The site on the iron complex transport system substrate-binding protein poses a problem of mixed chemistry: a binder has to cover a largely nonpolar helical surface while accommodating the charged and polar groups around it. The candidate here is an 85-residue minibinder. All structures and binding outcomes below are computer predictions, with nothing measured in the laboratory.

Target sequence: MSFLNAVINKLEDEVLSEELQERVDLIQHKIKFMEQVTVACLDTENHLNFDLEGIINDAGGVLQADISQARVLIYLEKGAGMLEMMGIVPSLLNKDWPAVEYNRVYLLDDQAAEASDASAMVALLEDIAEMLYPGYFIFGNEGKNWSSFGV

Starting binder: NNDDEDREAFEEFKRVIEEFLGENNNEAAREFRRFVRVYERDPDSDEAERALRKFFVAFARDYVGEDNPELRRAMRRFIRNFEAR

Folding the sequences together gives this model.
Amino acid sequence: MSFLNAVINKLEDEVLSEELQERVDLIQHKIKFMEQVTVACLDTENHLNFDLEGIINDAGGVLQADISQARVLIYLEKGAGMLEMMGIVPSLLNKDWPAVEYNRVYLLDDQAAEASDASAMVALLEDIAEMLYPGYFIFGNEGKNWSSFGV
Amino acid sequence: NNDDEDREAFEEFKRVIEEFLGENNNEAAREFRRFVRVYERDPDSDEAERALRKFFVAFARDYVGEDNPELRRAMRRFIRNFEAR
């Protein structure tokens, strides 16, 4: 049972619960036979963040404690907007990291990352799945909730 | 007071970026000069924000991994003032 299935099962609103479950199931079904993606989540001091582990696992990711083992980096900083991260993050990167070499560095908006209710958590799941499996999903939030750095 | 902080943050940002870029004429340097012109004309314009974003993209392409704590501090100070407008 996934992290989000447990969250959704607690909802009293049956229409919302059904909608959110369908969105989670679509992602889970599509990624079921795909290789998991190693991920590190970082703040702008390159400190590891594990708060999103449940949602990242549901999206097909596996959080790493070693940045050099991550194929994807997701930067998020509490209190920092996307523009601040665009300015700061490039100097924090190491060219020897696989995620940097293959241009798999993403910036996640602080408010989107809070994901404080079930609907926001599912929206975050969708965004993370799009980051982890480029070309397989399009949810329409790139440029709003998150960005690739495009280097 | 706010105007003084905004001016100080911009001037520090400009000084640190120009010192870091030196005499280079790469994409980052060209986009920075464009940003400065647009920003000094109208700091609150949508064009200034677009120019800043374009500079940051070029900066990343030319300088990824070039760690500089002074540059990060100046960027953070300036950007936070810029976003608070």
């Amino acid at each position: 049972m996934s992290f989000l299935n447990a969250v959704i099962n607690k909802l009293e609103d049956e229409v919302l619960s059904e909608e959110l479950q369908e969105r989670v199931d679509l992602i889970q079904h599509k990624i079921k036979f795909m290789e998991q993606v190693t991920v590190a989540c970082l703040d702008t001091e390159n400190h590891l963040n594990f708060d999103l582990e449940g949602i990242i696992n549901d999206a097909g990711g596996v959080l790493q404690a070693d940045i050099s083992q991550a194929r994807v980096l997701i930067y998020l900083e509490k209190g920092a907007g996307m523009l601040e991260m665009m300015g700061i993050v490039p100097s924090l990167l190491n060219k020897d990291w696989p995620a940097v070499e293959y241009n798999r560095v993403y910036l996640l908006d602080d408010q989107a990352a809070e994901a404080s209710d079930a609907s926001a958590m599912v929206a975050l799941l969708e965004d993370i799945a799009e980051m982890l499996y480029p070309g397989y999903f399009i949810f329409g939030n790139e440029g709003k909730n998150w960005s690739s750095f495009g280097v | 007071n706010n105007d003084d902080e905004d001016r100080e943050a911009f001037e520090e940002f400009k000084r640190v970026i120009e010192e870091f870029l030196g005499e280079n004429n790469n994409e980052a340097a060209r986009e920075f000069r464009r940003f400065v012109r647009v920003y000094e004309r109208d700091p609150d314009s949508d064009e200034a924000e677009r120019a800043l974003r374009k500079f940051f993209v070029a900066f990343a392409r030319d300088y990824v991994g070039e760690d500089n704590p002074e540059l990060r501090r100046a960027m953070r100070r300036f950007i936070r003032n810029f976003e608070a407008r």

Each step changes the template, meaning the best design so far, and is compared with it.

The first step pairs V57L with R80F. Binder Val57, in helix 3, grazes target Met86, while Arg80, in helix 4, forms a salt bridge with target Glu84. The pair is predicted to bind worse and is dropped. Leu57 rests against Met86, but Phe80 finds no lasting partner, and binder Arg72 loses target Leu92. The cost cannot be assigned to either change alone.

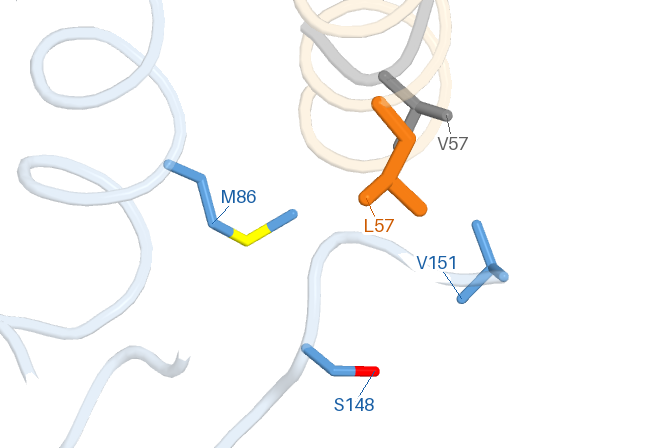
V57L beside target Met86, Ser148 and Val151, with the old side chain gray, the new one orange and target residues blue. In every panel, a dashed line is a polar contact in that particular model; the description keeps to bonds found in a majority of the models.

E66Q alters a binder loop glutamate that only brushes target Ser91. Predicted affinity is about the same, so the template stands. Glutamine is equally peripheral, suggesting that this charge matters little.

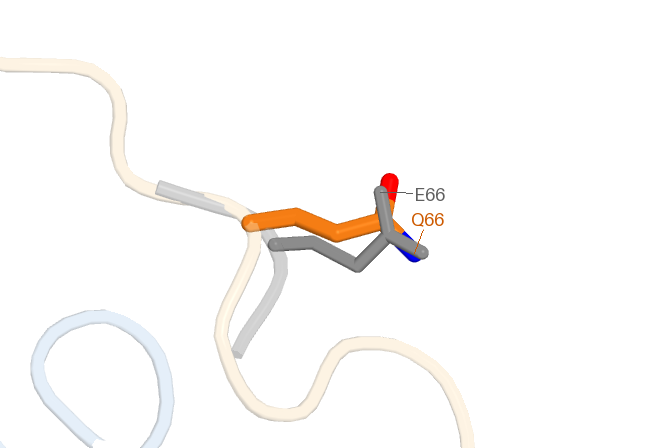
E66Q, with no target residue near enough to draw.

R53K comes with N81A. Binder Arg53 lies against target Leu83 and Met86, whereas binder Asn81 has no stable contact. The pair is expected to make little difference and is not kept. Lysine touches the same two residues, probably because its hydrocarbon stem can stand in for arginine's. Binder Arg76 loses contact with target Ile88.

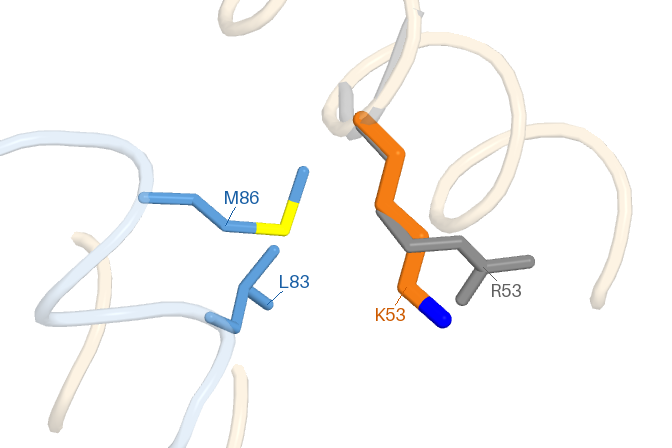
R53K with target Leu83 and Met86.

M75Q replaces a helix 4 methionine that covers target Gly87 and Ile88. Predicted affinity decreases, and Met75 stays. Glutamine still meets Gly87 and hydrogen-bonds to its backbone, but leaves Ile88. That bond may not repay the cost of taking an amide out of water.

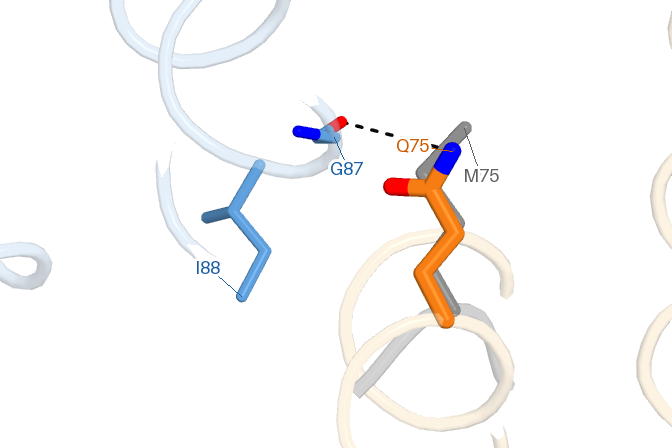
M75Q with target Gly87 and Ile88.

V64D and E66I both fall in the binder's loop, where Val64 contacts target Leu93 and Lys95 and Glu66 skims target Ser91. This design is predicted to bind far worse and is discarded. Asp64 forms a salt bridge with Lys95 but gives up valine's packing, Ile66 remains marginal, and binder Arg72 picks up Ser91. Lost nonpolar cover over Leu93 is a plausible cause, though neither change is isolated.

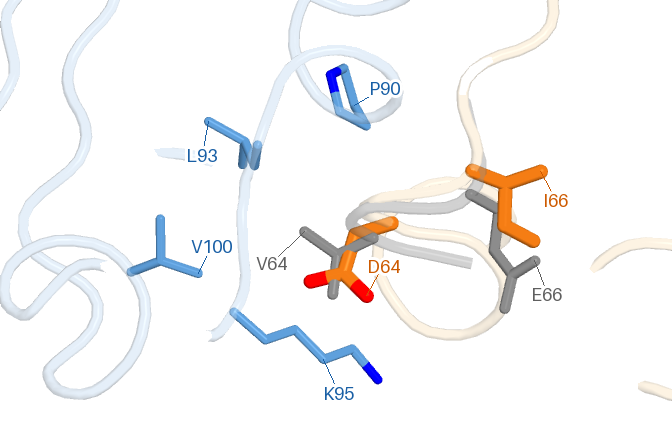
V64D and E66I with target Pro90, Leu93, Lys95 and Val100.

F56S removes a helix 3 ring that spans target Leu83, Met86 and Gly87. Predicted affinity decreases sharply, so Phe56 remains. Serine reaches only Met86, and binder Arg76 loses target Ile88. Binder Glu83 gains contacts with target Gly81 and the Leu83 backbone, without making up the loss. Glycine has no side chain, so the surface at Gly87 probably leaves a hollow that a ring fills and serine cannot.

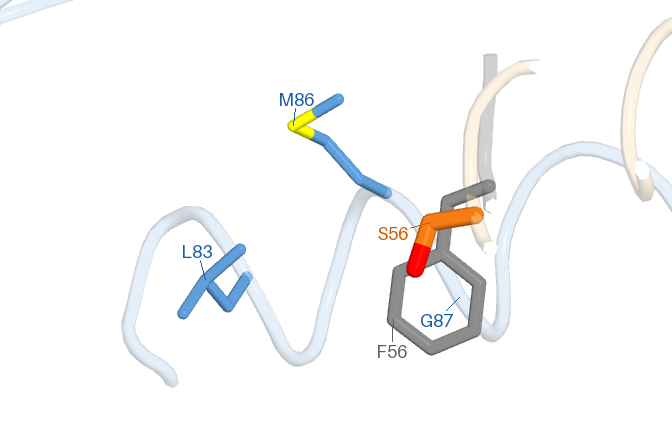
F56S with target Leu83, Met86 and Gly87.

The next step combines A60L and I79V. Binder Ala60 touches target Pro90 and Phe149, and binder Ile79 touches target Leu83 and Glu84. The result is predicted to bind better and becomes the template. Both new residues keep the same partners. Leucine may fill the space between the proline and phenylalanine rings more completely, but trimming position 79 could also contribute.

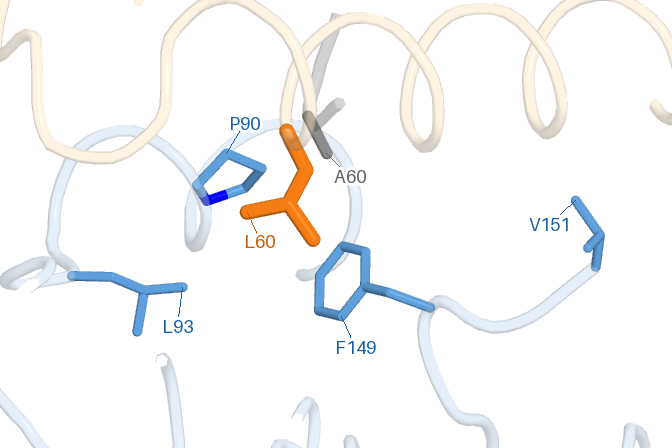
A60L with target Pro90, Leu93, Phe149 and Val151.

F59Y adds a hydroxyl to a helix 3 ring resting on target Pro90. Predicted affinity increases, and Tyr59 is carried forward. The ring still sits on Pro90, so the contacts do not explain the gain. A polar tip may simply suit a partly exposed position.

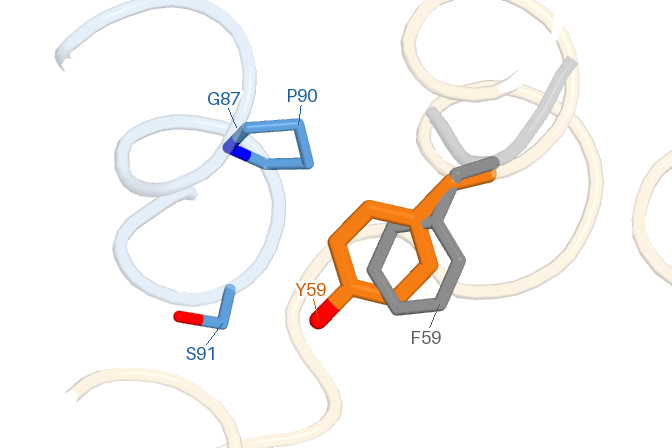
F59Y with target Gly87, Pro90 and Ser91.

F56Q puts an amide in place of the ring over target Leu83, Met86 and Gly87. It is expected to hurt greatly and is rejected. No reliable bound arrangement emerges, so new contacts cannot be described. A flexible polar chain is presumably a poor substitute for a flat nonpolar face.

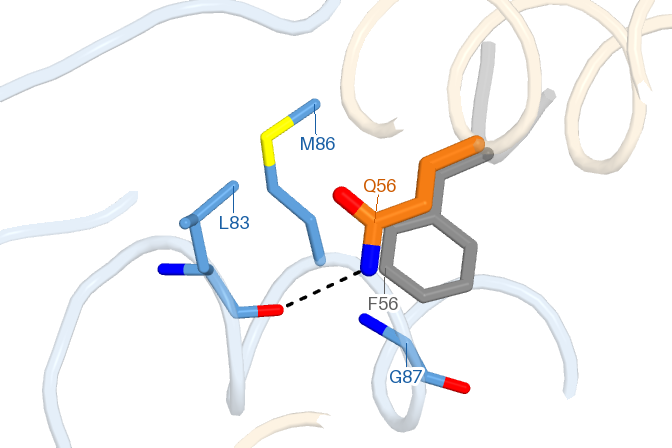
F56Q with target Leu83, Met86 and Gly87.

F56W enlarges the ring facing those same three target residues. The variant is predicted to bind worse, and the template keeps phenylalanine. Tryptophan holds Met86 and Gly87 but misses Leu83. Binder Val57 gains target Phe149, while binder Arg72 loses target Ile88 and Leu92, and binder Arg76 loses its hydrogen bond to target Thr44. The extra bulk seems to displace neighboring contacts, implying that shape matters as well as aromatic character.

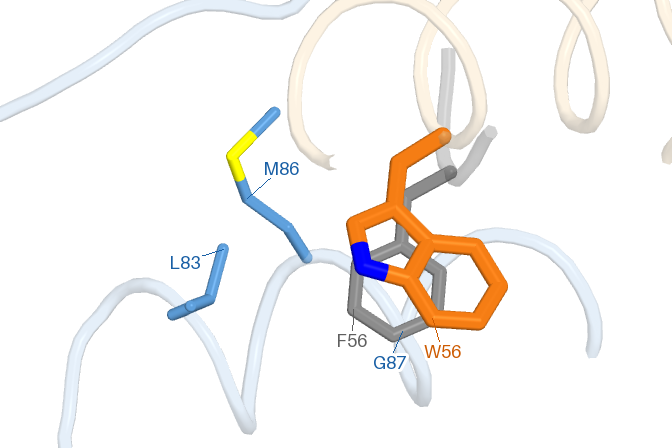
F56W with target Leu83, Met86 and Gly87.

M75H and E83I come together in helix 4. Binder Met75 now rests on target Gly87, while binder Glu83 touches target Leu83, hydrogen-bonds to its backbone and sits near the like charge of target Glu84. Predicted affinity decreases steeply, and neither change is kept. His75 contacts Glu84 and Gly87 and bonds to the backbone of Leu83 and Glu84, but Ile83 hardly reaches Leu83. Binder Val57 gains target Phe149, while binder Phe56, Arg72 and Arg76 lose target Leu83, Leu92 and Thr44, respectively. A rigid polar ring may unsettle the packing, although the two effects cannot be separated.

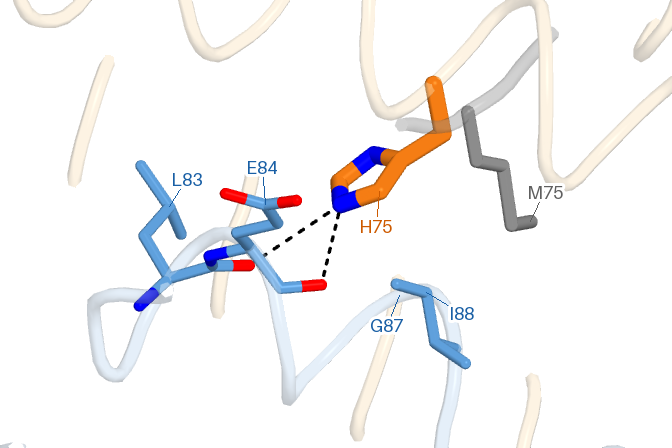
M75H with target Leu83, Glu84, Gly87 and Ile88.

D67G strips the side chain from a binder loop residue in faint contact with target Ser91. The change is expected to help and joins the template. Gly67 itself remains marginal, but binder Arg72 gains a hydrogen bond to Ser91, while binder Glu83 loses its bond to the target backbone. Glycine's conformational freedom may let the loop and adjoining helix settle more favorably.

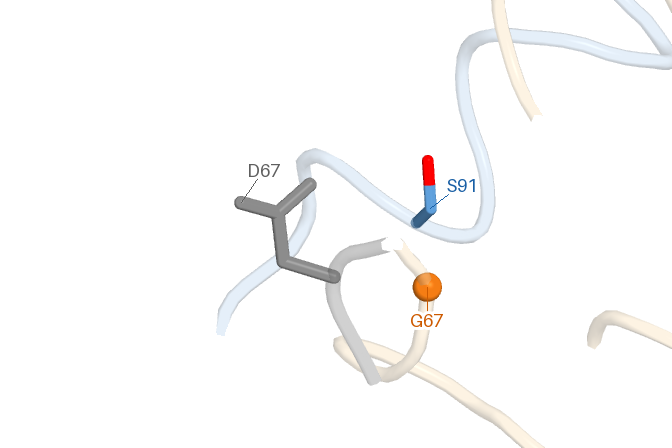
D67G with target Ser91.

V57R replaces a valine at the fringe of target Met86 and Phe149. Predicted binding is essentially unchanged, and Val57 stays. Arginine lies against both and hydrogen-bonds to target Ser147 and the Ser148 backbone. Binder Leu60 and Val64 also gain target Gly150 and Lys95, respectively. The cost of ordering and desolvating a long charged chain may cancel these additions.

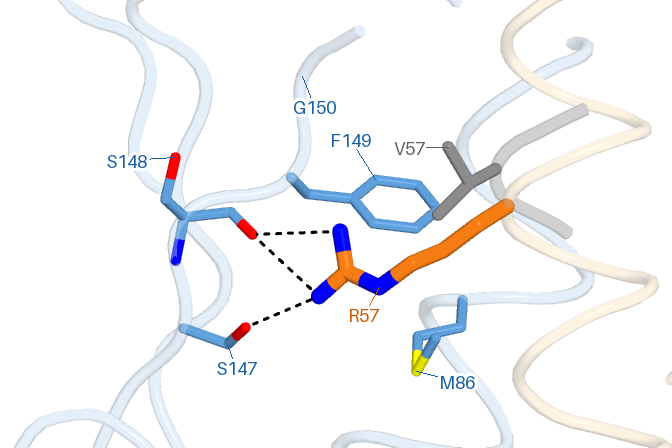
V57R with target Met86, Ser147, Ser148, Phe149 and Gly150.

M75I exchanges the methionine on target Gly87 for a branched side chain. Predicted affinity holds about level, leaving the template as it is. Isoleucine covers Gly87 and also target Ile88. Set beside glutamine and histidine, it suggests that this position favors nonpolar character over backbone hydrogen bonds.

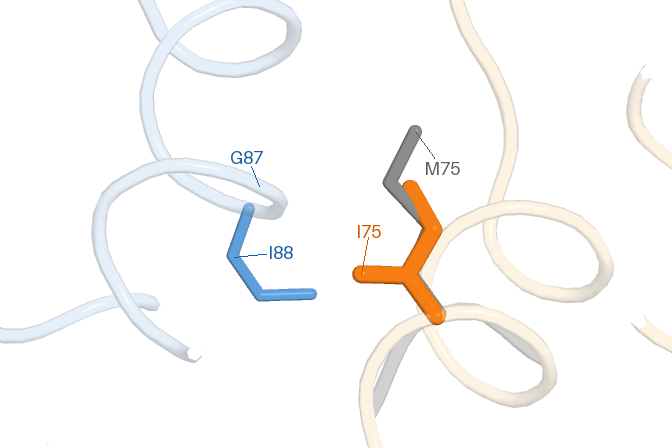
M75I with target Gly87 and Ile88.

E83D shortens the binder acid lying on target Leu83 near target Glu84. It is expected to be neutral and is not adopted. Aspartate keeps the Leu83 contact and no longer crowds Glu84, so that repulsion is probably minor.

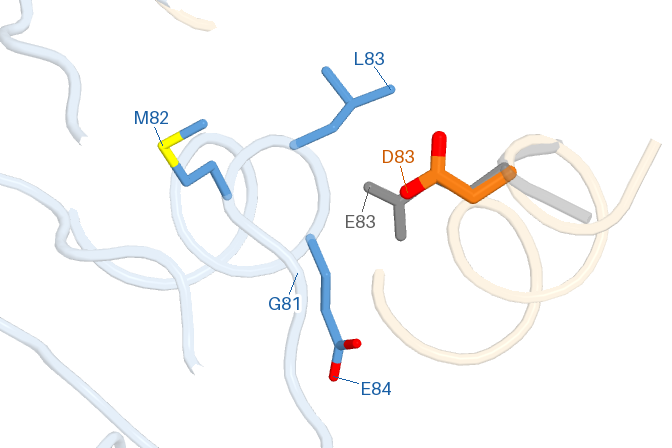
E83D with target Gly81, Met82, Leu83 and Glu84.

R53K, now on its own, replaces the arginine against target Leu83 and Met86. The design is predicted to bind about equally well, and Arg53 stays. Lysine preserves both contacts, again pointing to the stem as the useful part.

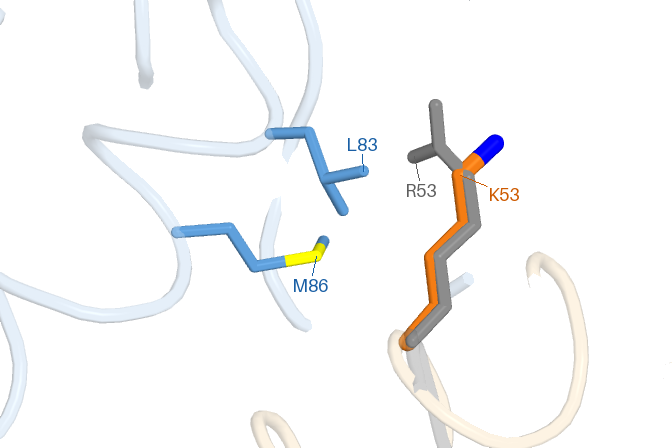
R53K alone, with target Leu83 and Met86.

R80N changes the binder arginine that pairs with target Glu84. Predicted affinity scarcely moves, and the template is retained. Asparagine makes only glancing contact with Glu84. The salt bridge thus appears dispensable here, perhaps because water competes for both charges, and its loss alone is unlikely to explain the outcome of V57L with R80F.

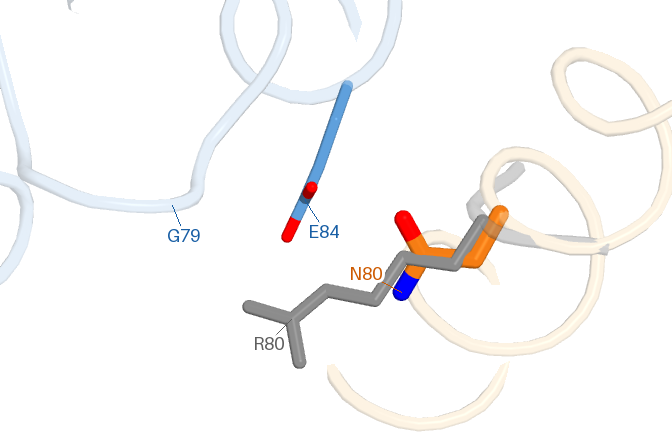
R80N with target Gly79 and Glu84.

E83L removes the charge from the binder glutamate beside target Leu83 and Glu84. It is expected neither to help nor to hurt, and is left out. The new leucine still touches target Leu83, while binder Leu52 loses that contact. Any relief from repulsion seems small or offset.

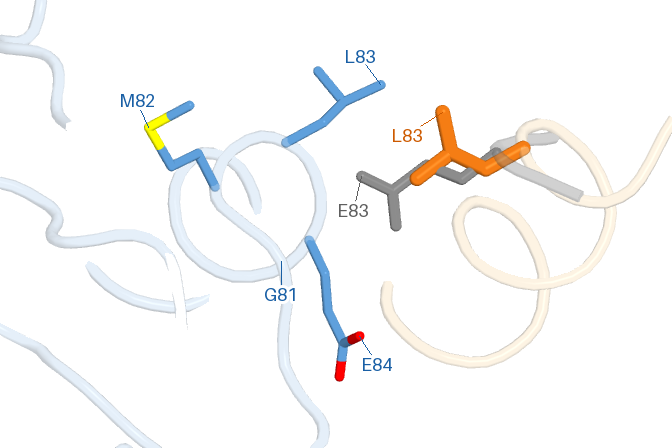
E83L with target Gly81, Met82, Leu83 and Glu84.

The best design carries F59Y, A60L, D67G and I79V. It is predicted to bind far better than the start, with a confidently modelled interface.

Final binder: NNDDEDREAFEEFKRVIEEFLGENNNEAAREFRRFVRVYERDPDSDEAERALRKFFVAYLRDYVGEGNPELRRAMRRFVRNFEAR

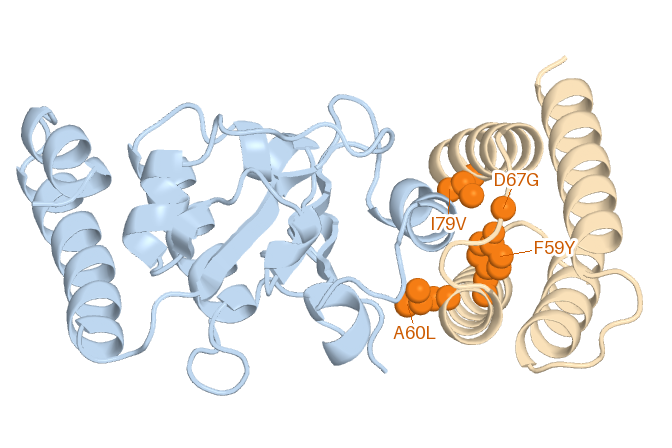
The final complex, with the target pale blue, the binder pale orange and side chains that differ from the start as orange spheres.

The predictions favor a fitted nonpolar core. Binder position 56 wants phenylalanine over target Leu83, Met86 and Gly87, and position 75 wants methionine or isoleucine beside Gly87. Around target Pro90, they favor binder Tyr59 and Leu60, the latter tested only together with Val79. In the binder's loop, the preferred design has nonpolar Val64 on target Leu93, a backbone hydrogen bond from Gly65 to target Pro90, and glycine at 67.

Binder Arg72 and Arg76, never varied, supply polar links, the first to target Ser91 and the second to target Thr44, Glu77 and Glu84. Binder positions 53, 57, 66, 80 and 83 each tolerate some substitution without predicted gain. The predictions argue against small, polar or oversized residues at 56, polar ones at 75 and probably a charge at 64, and more broadly against trading nonpolar packing for an extra hydrogen bond or salt bridge.